An exposed patch of β-strands that mixes acidic, basic and hydrophobic side chains poses an awkward problem: a binder has to cover the greasy parts without leaving the neighbouring charges stripped of water and unpaired. That was the task here, for a nanobody directed at a Rieske domain-containing protein from an Ignavibacteria bacterium. All structures and outcomes below were computed rather than measured, so real binding may differ.

The target sequence, possibly one domain of the full protein: MSSVENFVKICKVSDLPERKGVRVEIEEHDLAIFKIGTEIFVISNICPHNHTSQMFNGHLNNYSISCPVHGWIFDLRTGKTLSNNSNIKTYEIKIEDDYLFVKLPKSYYKW

The starting nanobody: QVQLVESGGGLVQPGRSLRLSCAASGYDSPILRMAWYRQAPGKQRELVASIYRSGSADYADSVKGRFTISRDNGKNTVYLQMNSLKPEDTAVYYCNVFLTGYWGQGTQVTVSS

Backbone model:
């Protein structure tokens, strides 16, 4: 069954820097976007440990991203922590004509 | 601290032009997309135009062909060239880091004879 969630057009893929996170805030969603070669990953920018908005500034090592505040490490592909603590949210994406779209949860308000 | 400062508003006659500017500072990531919104009295704020870092732009139908959005990435500044202004363009114009809570204080544009 298809989700009622909407894909939101965020940016051009070609505007994203290689292996450096970019912060995007969309309504209540605070996102960190990473481009690694041809792959793009979108995770919550909010570290679940201390709720800081710093994941886009994390240290990237292969597909692992570490929060710069206290060093918690997450897999960009799955959101799972390498230490079996709280996971970080990942987001479904699609790419059409060099545009990145992110699937966001349904808003509480339908306007 | 993120600041967005709009300028360039004023009172003009129908058919004339204005150029708005908005300088953004304090954003701690590259700004991928910037936007101009407007709000007339008693109405909801509406998107006027947005521009990607590459310079590609989207426009509301009501302003296509009359308004041009542009940006200077080195200065984190976005511009709105508003030509052939109509009374229905009267509003407070706000710049915004697209889809964020970061807004300027607005600049008034009034089109009246």

Numbering is sequential along each chain, not by an antibody scheme. In the starting CDR1, D28 and S29 engaged target R23 and F56, L32 lay against target C11 and V22, and R33 hydrogen-bonded to the backbone of target K9. CDR2 covered target C11, K12, D15 and Y99, while CDR3 ran along target E25, I26 and E27. Each variant was made from, and compared with, the best design so far, called the parent. All replacements were in the nanobody.

Changing L to S at position 32 gave a far poorer predicted binder. The leucine had covered target C11 and V22, and with serine there the nanobody could not be placed reliably. A small hydroxyl side chain was probably a poor cover for those nonpolar residues, and L32 stayed.

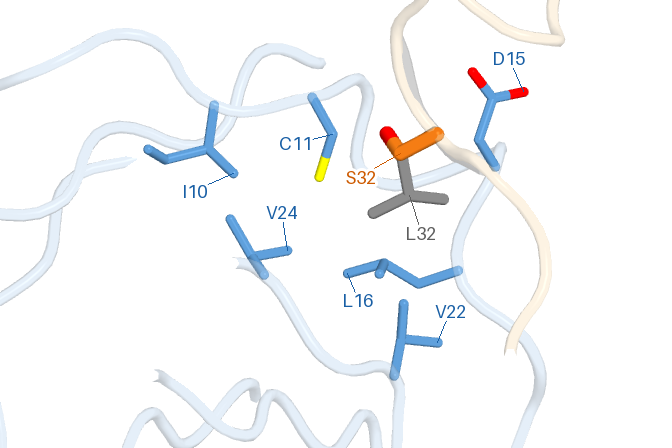
L to S at position 32, overlaid on the parent's pose, with the old side chain gray, the new one orange, and target residues including C11 and V22 blue. Only one of the repeated predictions is pictured each time, with dashes for its possible hydrogen bonds; some don't hold up in repeat predictions, and the text doesn't count them.

In CDR2, S to K at position 54 left the modelled interface about as good as before. The serine had used its backbone to hydrogen-bond to target D15, whereas the lysine rested against D15 and bonded to the backbone of target S14. This looked like an even trade, and the parent was kept.

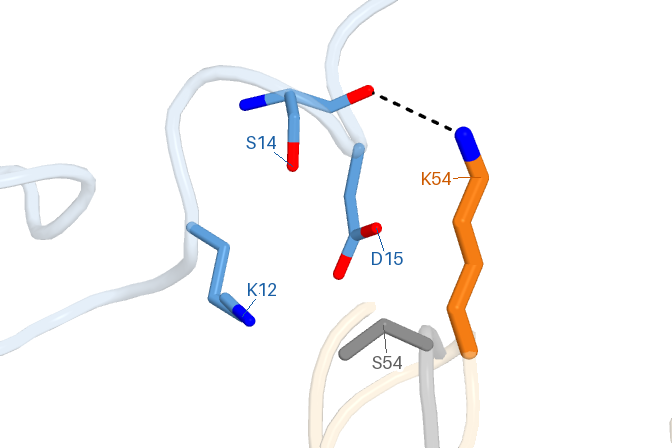
S to K at position 54, with target K12, S14 and D15.

Y to T at position 27 also performed about like the parent in silico. This CDR1 tyrosine had only grazed target R23, V24 and E25, and threonine made no consistent contact. The pose shifted, bringing binder P30 against target V22. The ring apparently contributed little, but the replacement was not adopted.

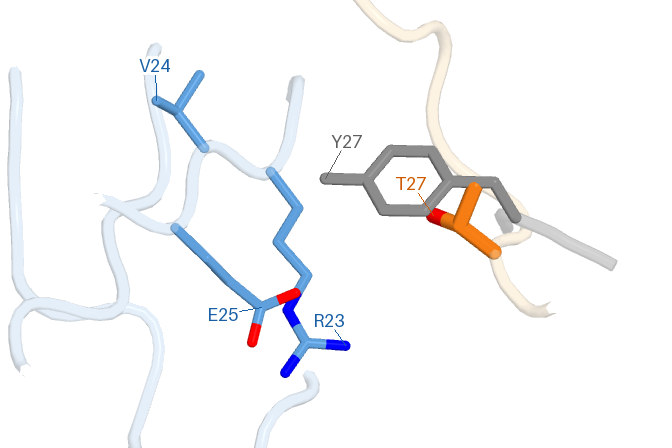
Y to T at position 27, with target R23, V24 and E25.

With D to E at position 58, the modelled interface improved. The CDR2 aspartate had lacked a steady partner, but glutamate formed a salt bridge with target K9, and the backbone of binder R53 gained a hydrogen bond to target D15. Both acids carry the same charge, so the likely benefit was the reach of one extra methylene. This variant became the parent.

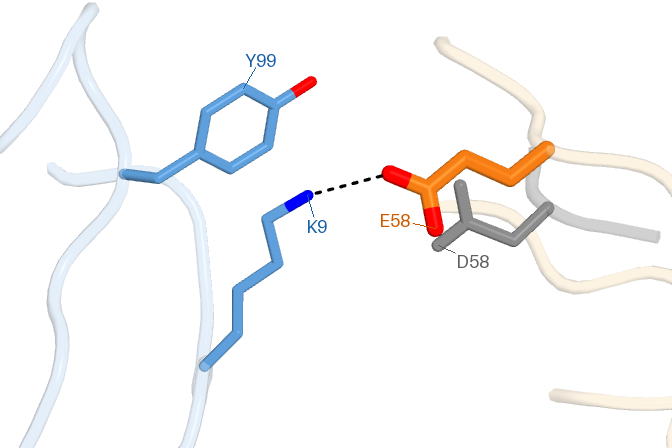
D to E at position 58, with target K9 and Y99.

A variant with G to R at position 101 outperformed that parent in silico. Glycine at this CDR3 position had made no lasting contact, and arginine only brushed target E25. Attraction between opposite charges may have helped, although so light a contact was not a full explanation. R101 was carried forward alongside E58.

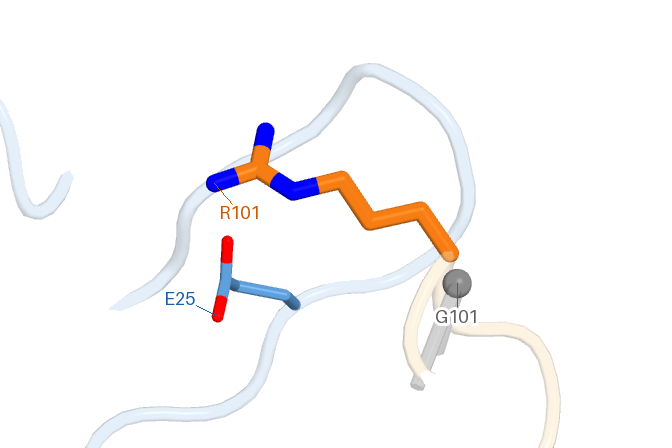
G to R at position 101, with target E25.

Combining L to E at position 32, R to L at position 33, S to N at position 56 and L to V at position 99 made binding far less likely, by the model. No dependable pose emerged. In the parent, L32 had covered target C11 and V22, R33 and S56 had bonded to target K9 and K12 respectively, and L99 had met target I26 and E27. Burying a carboxylate at position 32 was a plausible culprit, but its effect was not isolated. The set was discarded.

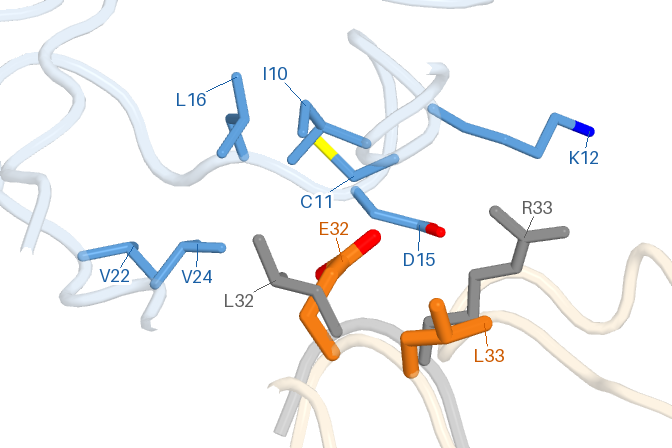
L to E at position 32 and R to L at position 33, overlaid on the parent's pose near target I10, C11 and V22.

The modelled interface deteriorated sharply with D to N at position 28, Y to F at position 52, E to D at position 58 and F to Y at position 98. The salt bridges from D28 to target R23 and from E58 to target K9 both vanished, as did hydrogen bonds made by binder R33, R53 and S56. F52 still lay against the target, at K9, I10, C11 and Y99, and Y98 remained as peripheral as F98 had been. The lost polar links seemed the likeliest cause, and the parent stood.

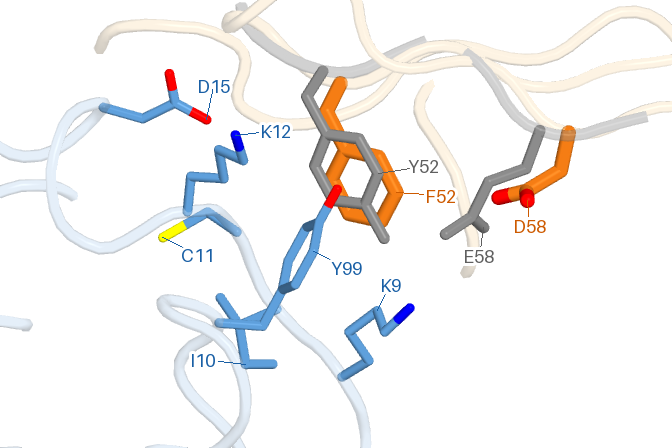
Y to F at position 52 and E to D at position 58, with target K9, I10, C11 and Y99.

R to T at position 33, Y to L at position 52, S to D at position 54 and S to E at position 56 together underperformed badly in silico. The model found no convincing placement. The variant gave up an aromatic ring that had lain on target C11, K12 and Y99, along with the arginine that bonded to the target K9 backbone. It also added acids near target D15, which might have repelled them. None of these replacements was kept.

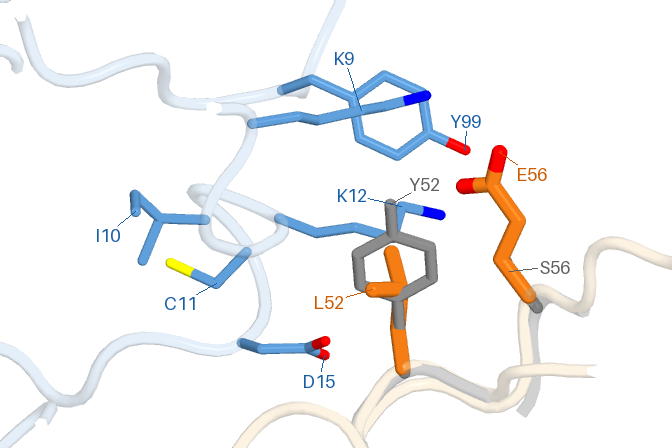
Y to L at position 52 and S to E at position 56, overlaid on the parent's pose near target K12, D15 and Y99.

Another variant carried D to F at position 28, L to W at position 32, R to H at position 53 and R to N at position 101, and was a much poorer predicted binder. Its pose was uncertain. Phenylalanine could not reproduce the D28 salt bridge to target R23, and tryptophan may have been too bulky for the leucine's place on target C11 and V22. Arginines beside target D15 and E25 were removed too, so the blame could not be assigned. The parent was retained.

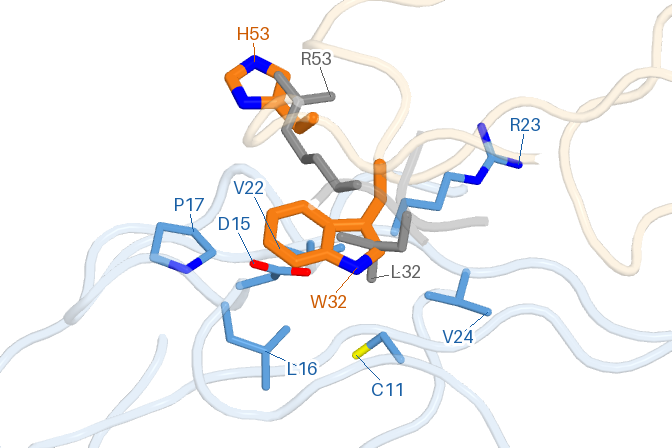
L to W at position 32 and R to H at position 53, with target C11, D15 and V22.

Taken together, S to D at position 29, R to G at position 33, E to I at position 58 and R to K at position 101 were expected to hurt severely. The nanobody had no well-defined position on the target. S29 had fitted against target R23 and F56 while bonding to the R23 backbone, and a charged aspartate cannot donate a hydrogen bond as a hydroxyl can. The side chains holding target K9, R33 and E58, were also gone, which probably added to the damage. This set was dropped.

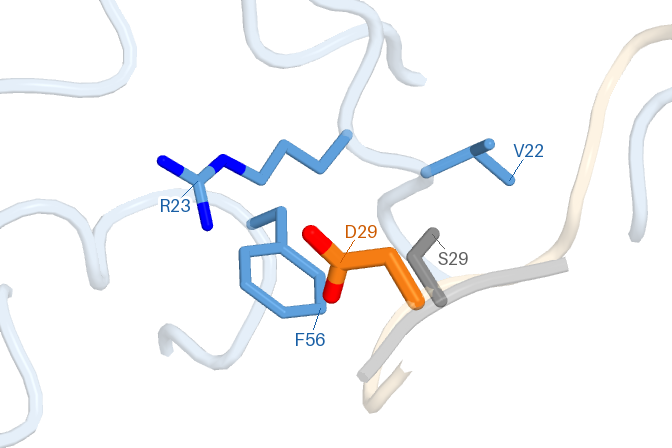
S to D at position 29, overlaid on the parent's pose beside target V22, R23 and F56.

On its own, E to T at position 58 made the nanobody far less likely to bind, by the model. Short, neutral threonine could not form the salt bridge to target K9, and no reliable pose remained. The starting design had docked without that bridge, however, so its loss did not fully explain the size of the drop. E58 stayed.

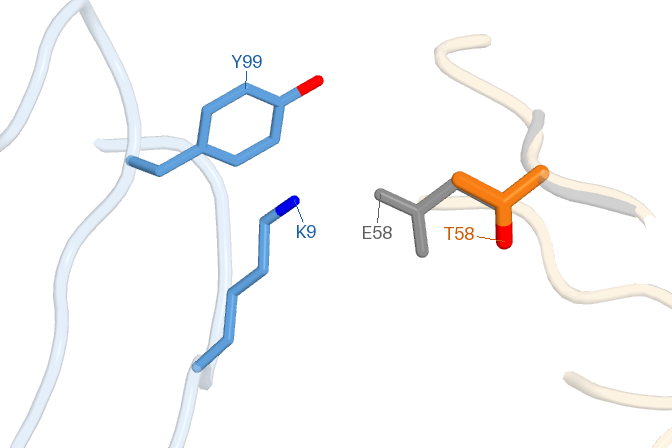
E to T at position 58, overlaid on the parent's pose with target K9 and Y99.

A variant with D to N at position 28, S to E at position 29, S to A at position 54 and S to G at position 56 greatly underperformed the parent in silico. CDR1 lost its salt bridge and hydrogen bond to target R23, although E29 still leaned on target F56. In CDR2, A54 and G56 merely skimmed target D15 and K12, where the serines had made hydrogen bonds, and R53 let go of target D15. Loosening two loops at once was presumably too costly, and the variant was set aside.

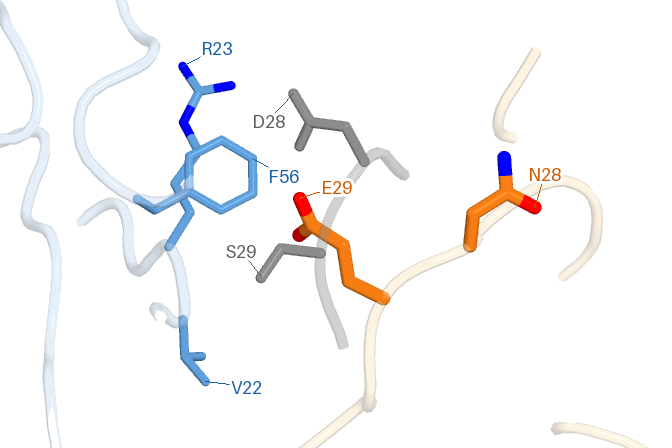
S to E at position 29 and D to N at position 28, with target V22, R23 and F56.

The single replacement S to K at position 56 produced a far poorer predicted binder. Serine had hydrogen-bonded to target K12, whereas the lysine variant could not be docked with any certainty. A long cationic side chain facing another lysine probably brought repulsion, crowding or both. The parent kept its serine.

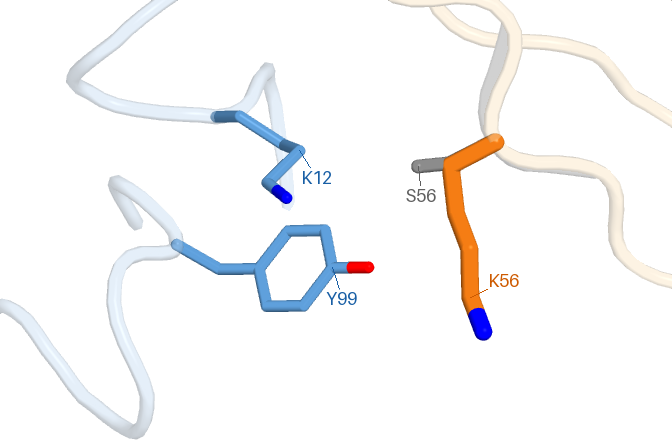
S to K at position 56, with target K12 and Y99.

Reverting E to D at position 58 was expected to hurt, though less than threonine had. The salt bridge to target K9 disappeared and aspartate found no other steady contact. This supported the idea that the negative charge needed glutamate's length to be useful, and E58 was again retained.

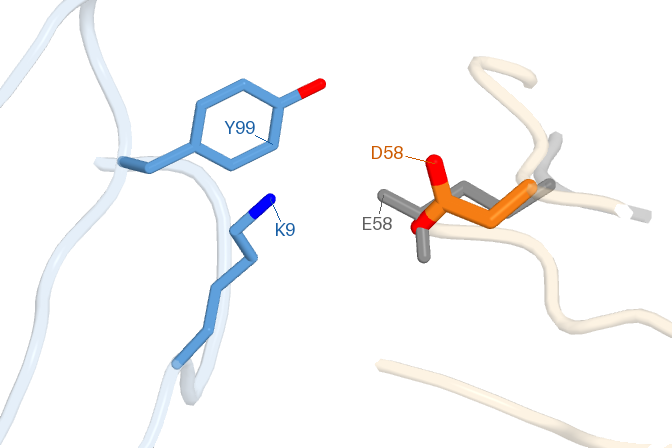
E to D at position 58, with target K9 and Y99.

In CDR3, T to S at position 100 yielded a better predicted binder. Threonine had sat against target E25, while serine made only glancing contact with target E25 and E27. Those contacts did not explain the gain, though removing a β-branch may have let the loop settle more easily. This variant became the parent.

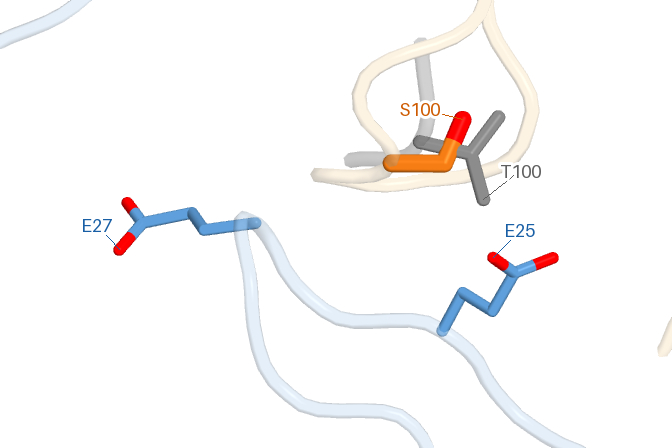
T to S at position 100, with target E25 and E27.

With Y to F at position 52, R to A at position 53, E to D at position 58 and R to G at position 101, the modelled interface deteriorated. In the current parent R101 formed a salt bridge with target E25, and both that and the E58 bridge to target K9 were lost. So were the hydrogen bonds from binder positions 53 and 56 to target D15 and K12. F52 and A53 still lay against the target, which apparently did not compensate. The parent remained unchanged.

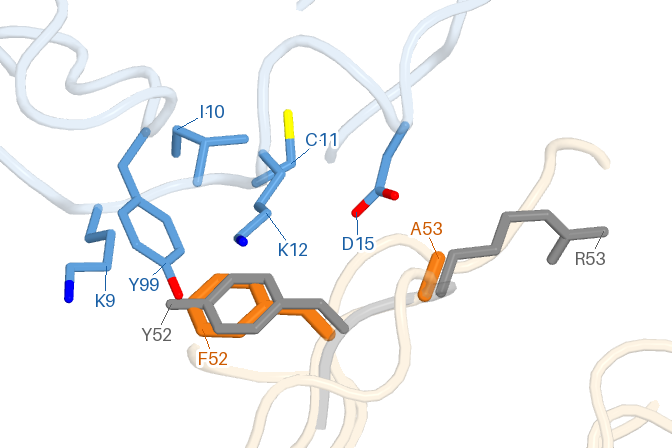
Y to F at position 52 and R to A at position 53, with target K9, C11, D15 and Y99.

The combination of P to I at position 30, Y to F at position 52, S to G at position 56 and L to G at position 99 outperformed the parent in silico. I30 settled onto target V22, which proline had hardly reached. F52 kept the tyrosine's contacts with target C11 and Y99 but exchanged target K12 for K9 and I10. G56 gave up the hydrogen bond to target K12, and G99 lost contact with target I26 while preserving the main-chain hydrogen bond to target E27. Neighbours filled in, with binder S54, F98 and S100 now resting on target K12, I26 and E25 respectively. Better overall packing was a reasonable explanation, but no one replacement could be credited, and F52 and G56 had also appeared in losing variants. All four were kept.

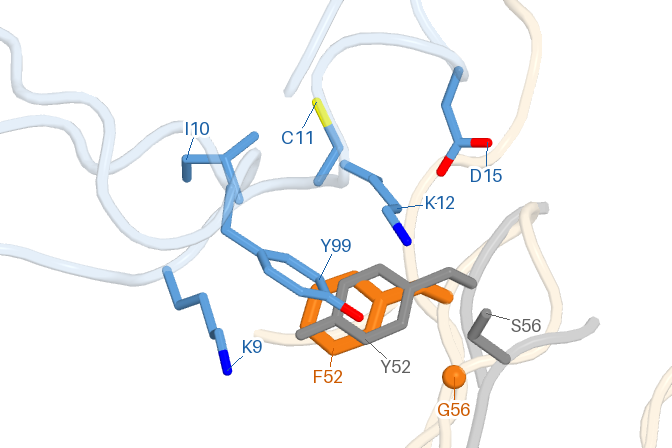
Y to F at position 52 and S to G at position 56, with target K9, I10, C11, K12 and Y99.

That variant was the best overall, a far better predicted binder than the starting nanobody, with a confidently modelled interface. It differed from the start by I30, F52, G56, E58, G99, S100 and R101.

Its sequence: QVQLVESGGGLVQPGRSLRLSCAASGYDSIILRMAWYRQAPGKQRELVASIFRSGGAEYADSVKGRFTISRDNGKNTVYLQMNSLKPEDTAVYYCNVFGSRYWGQGTQVTVSS

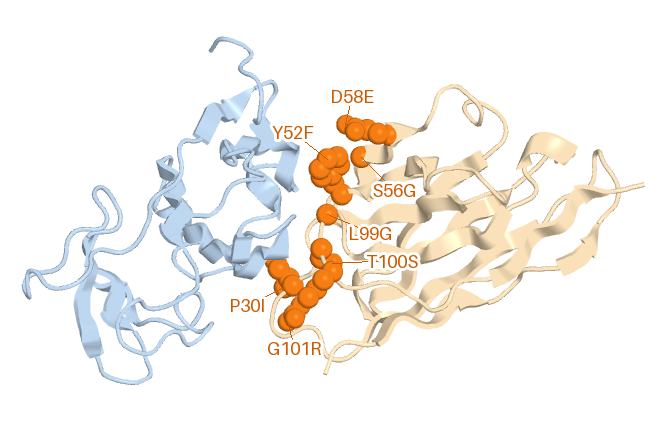
The whole final complex, with the target pale blue, the nanobody pale orange and the side chains that differ from the start as orange spheres.

For this target, the predictions favored hydrophobic packing surrounded by well-matched charges. The packing came from aliphatic side chains at binder positions 30 and 32 over the target's V22 and C11 patch, an aromatic ring at 52 against target C11 and Y99, and F98 on target I26. The charge pairs were binder D28 with target R23, a full-length glutamate at 58 with target K9, and binder R101 with target E25, despite that arginine's closeness to target R23. Hydrogen bonds from binder S29 and R33 to the target backbone, from the S54 backbone to target D15 and from Y102 to target E25 completed the interface. Small residues suited binder positions 56 and 100, and glycine could supply the backbone bond at 99.

The predictions argued most directly against serine at binder position 32, lysine at 56 and a shorter side chain at 58. Less directly, because the evidence came from combined replacements, they also disfavored a charged or very bulky residue at 32 and the loss of the CDR1 links to target R23 and K9.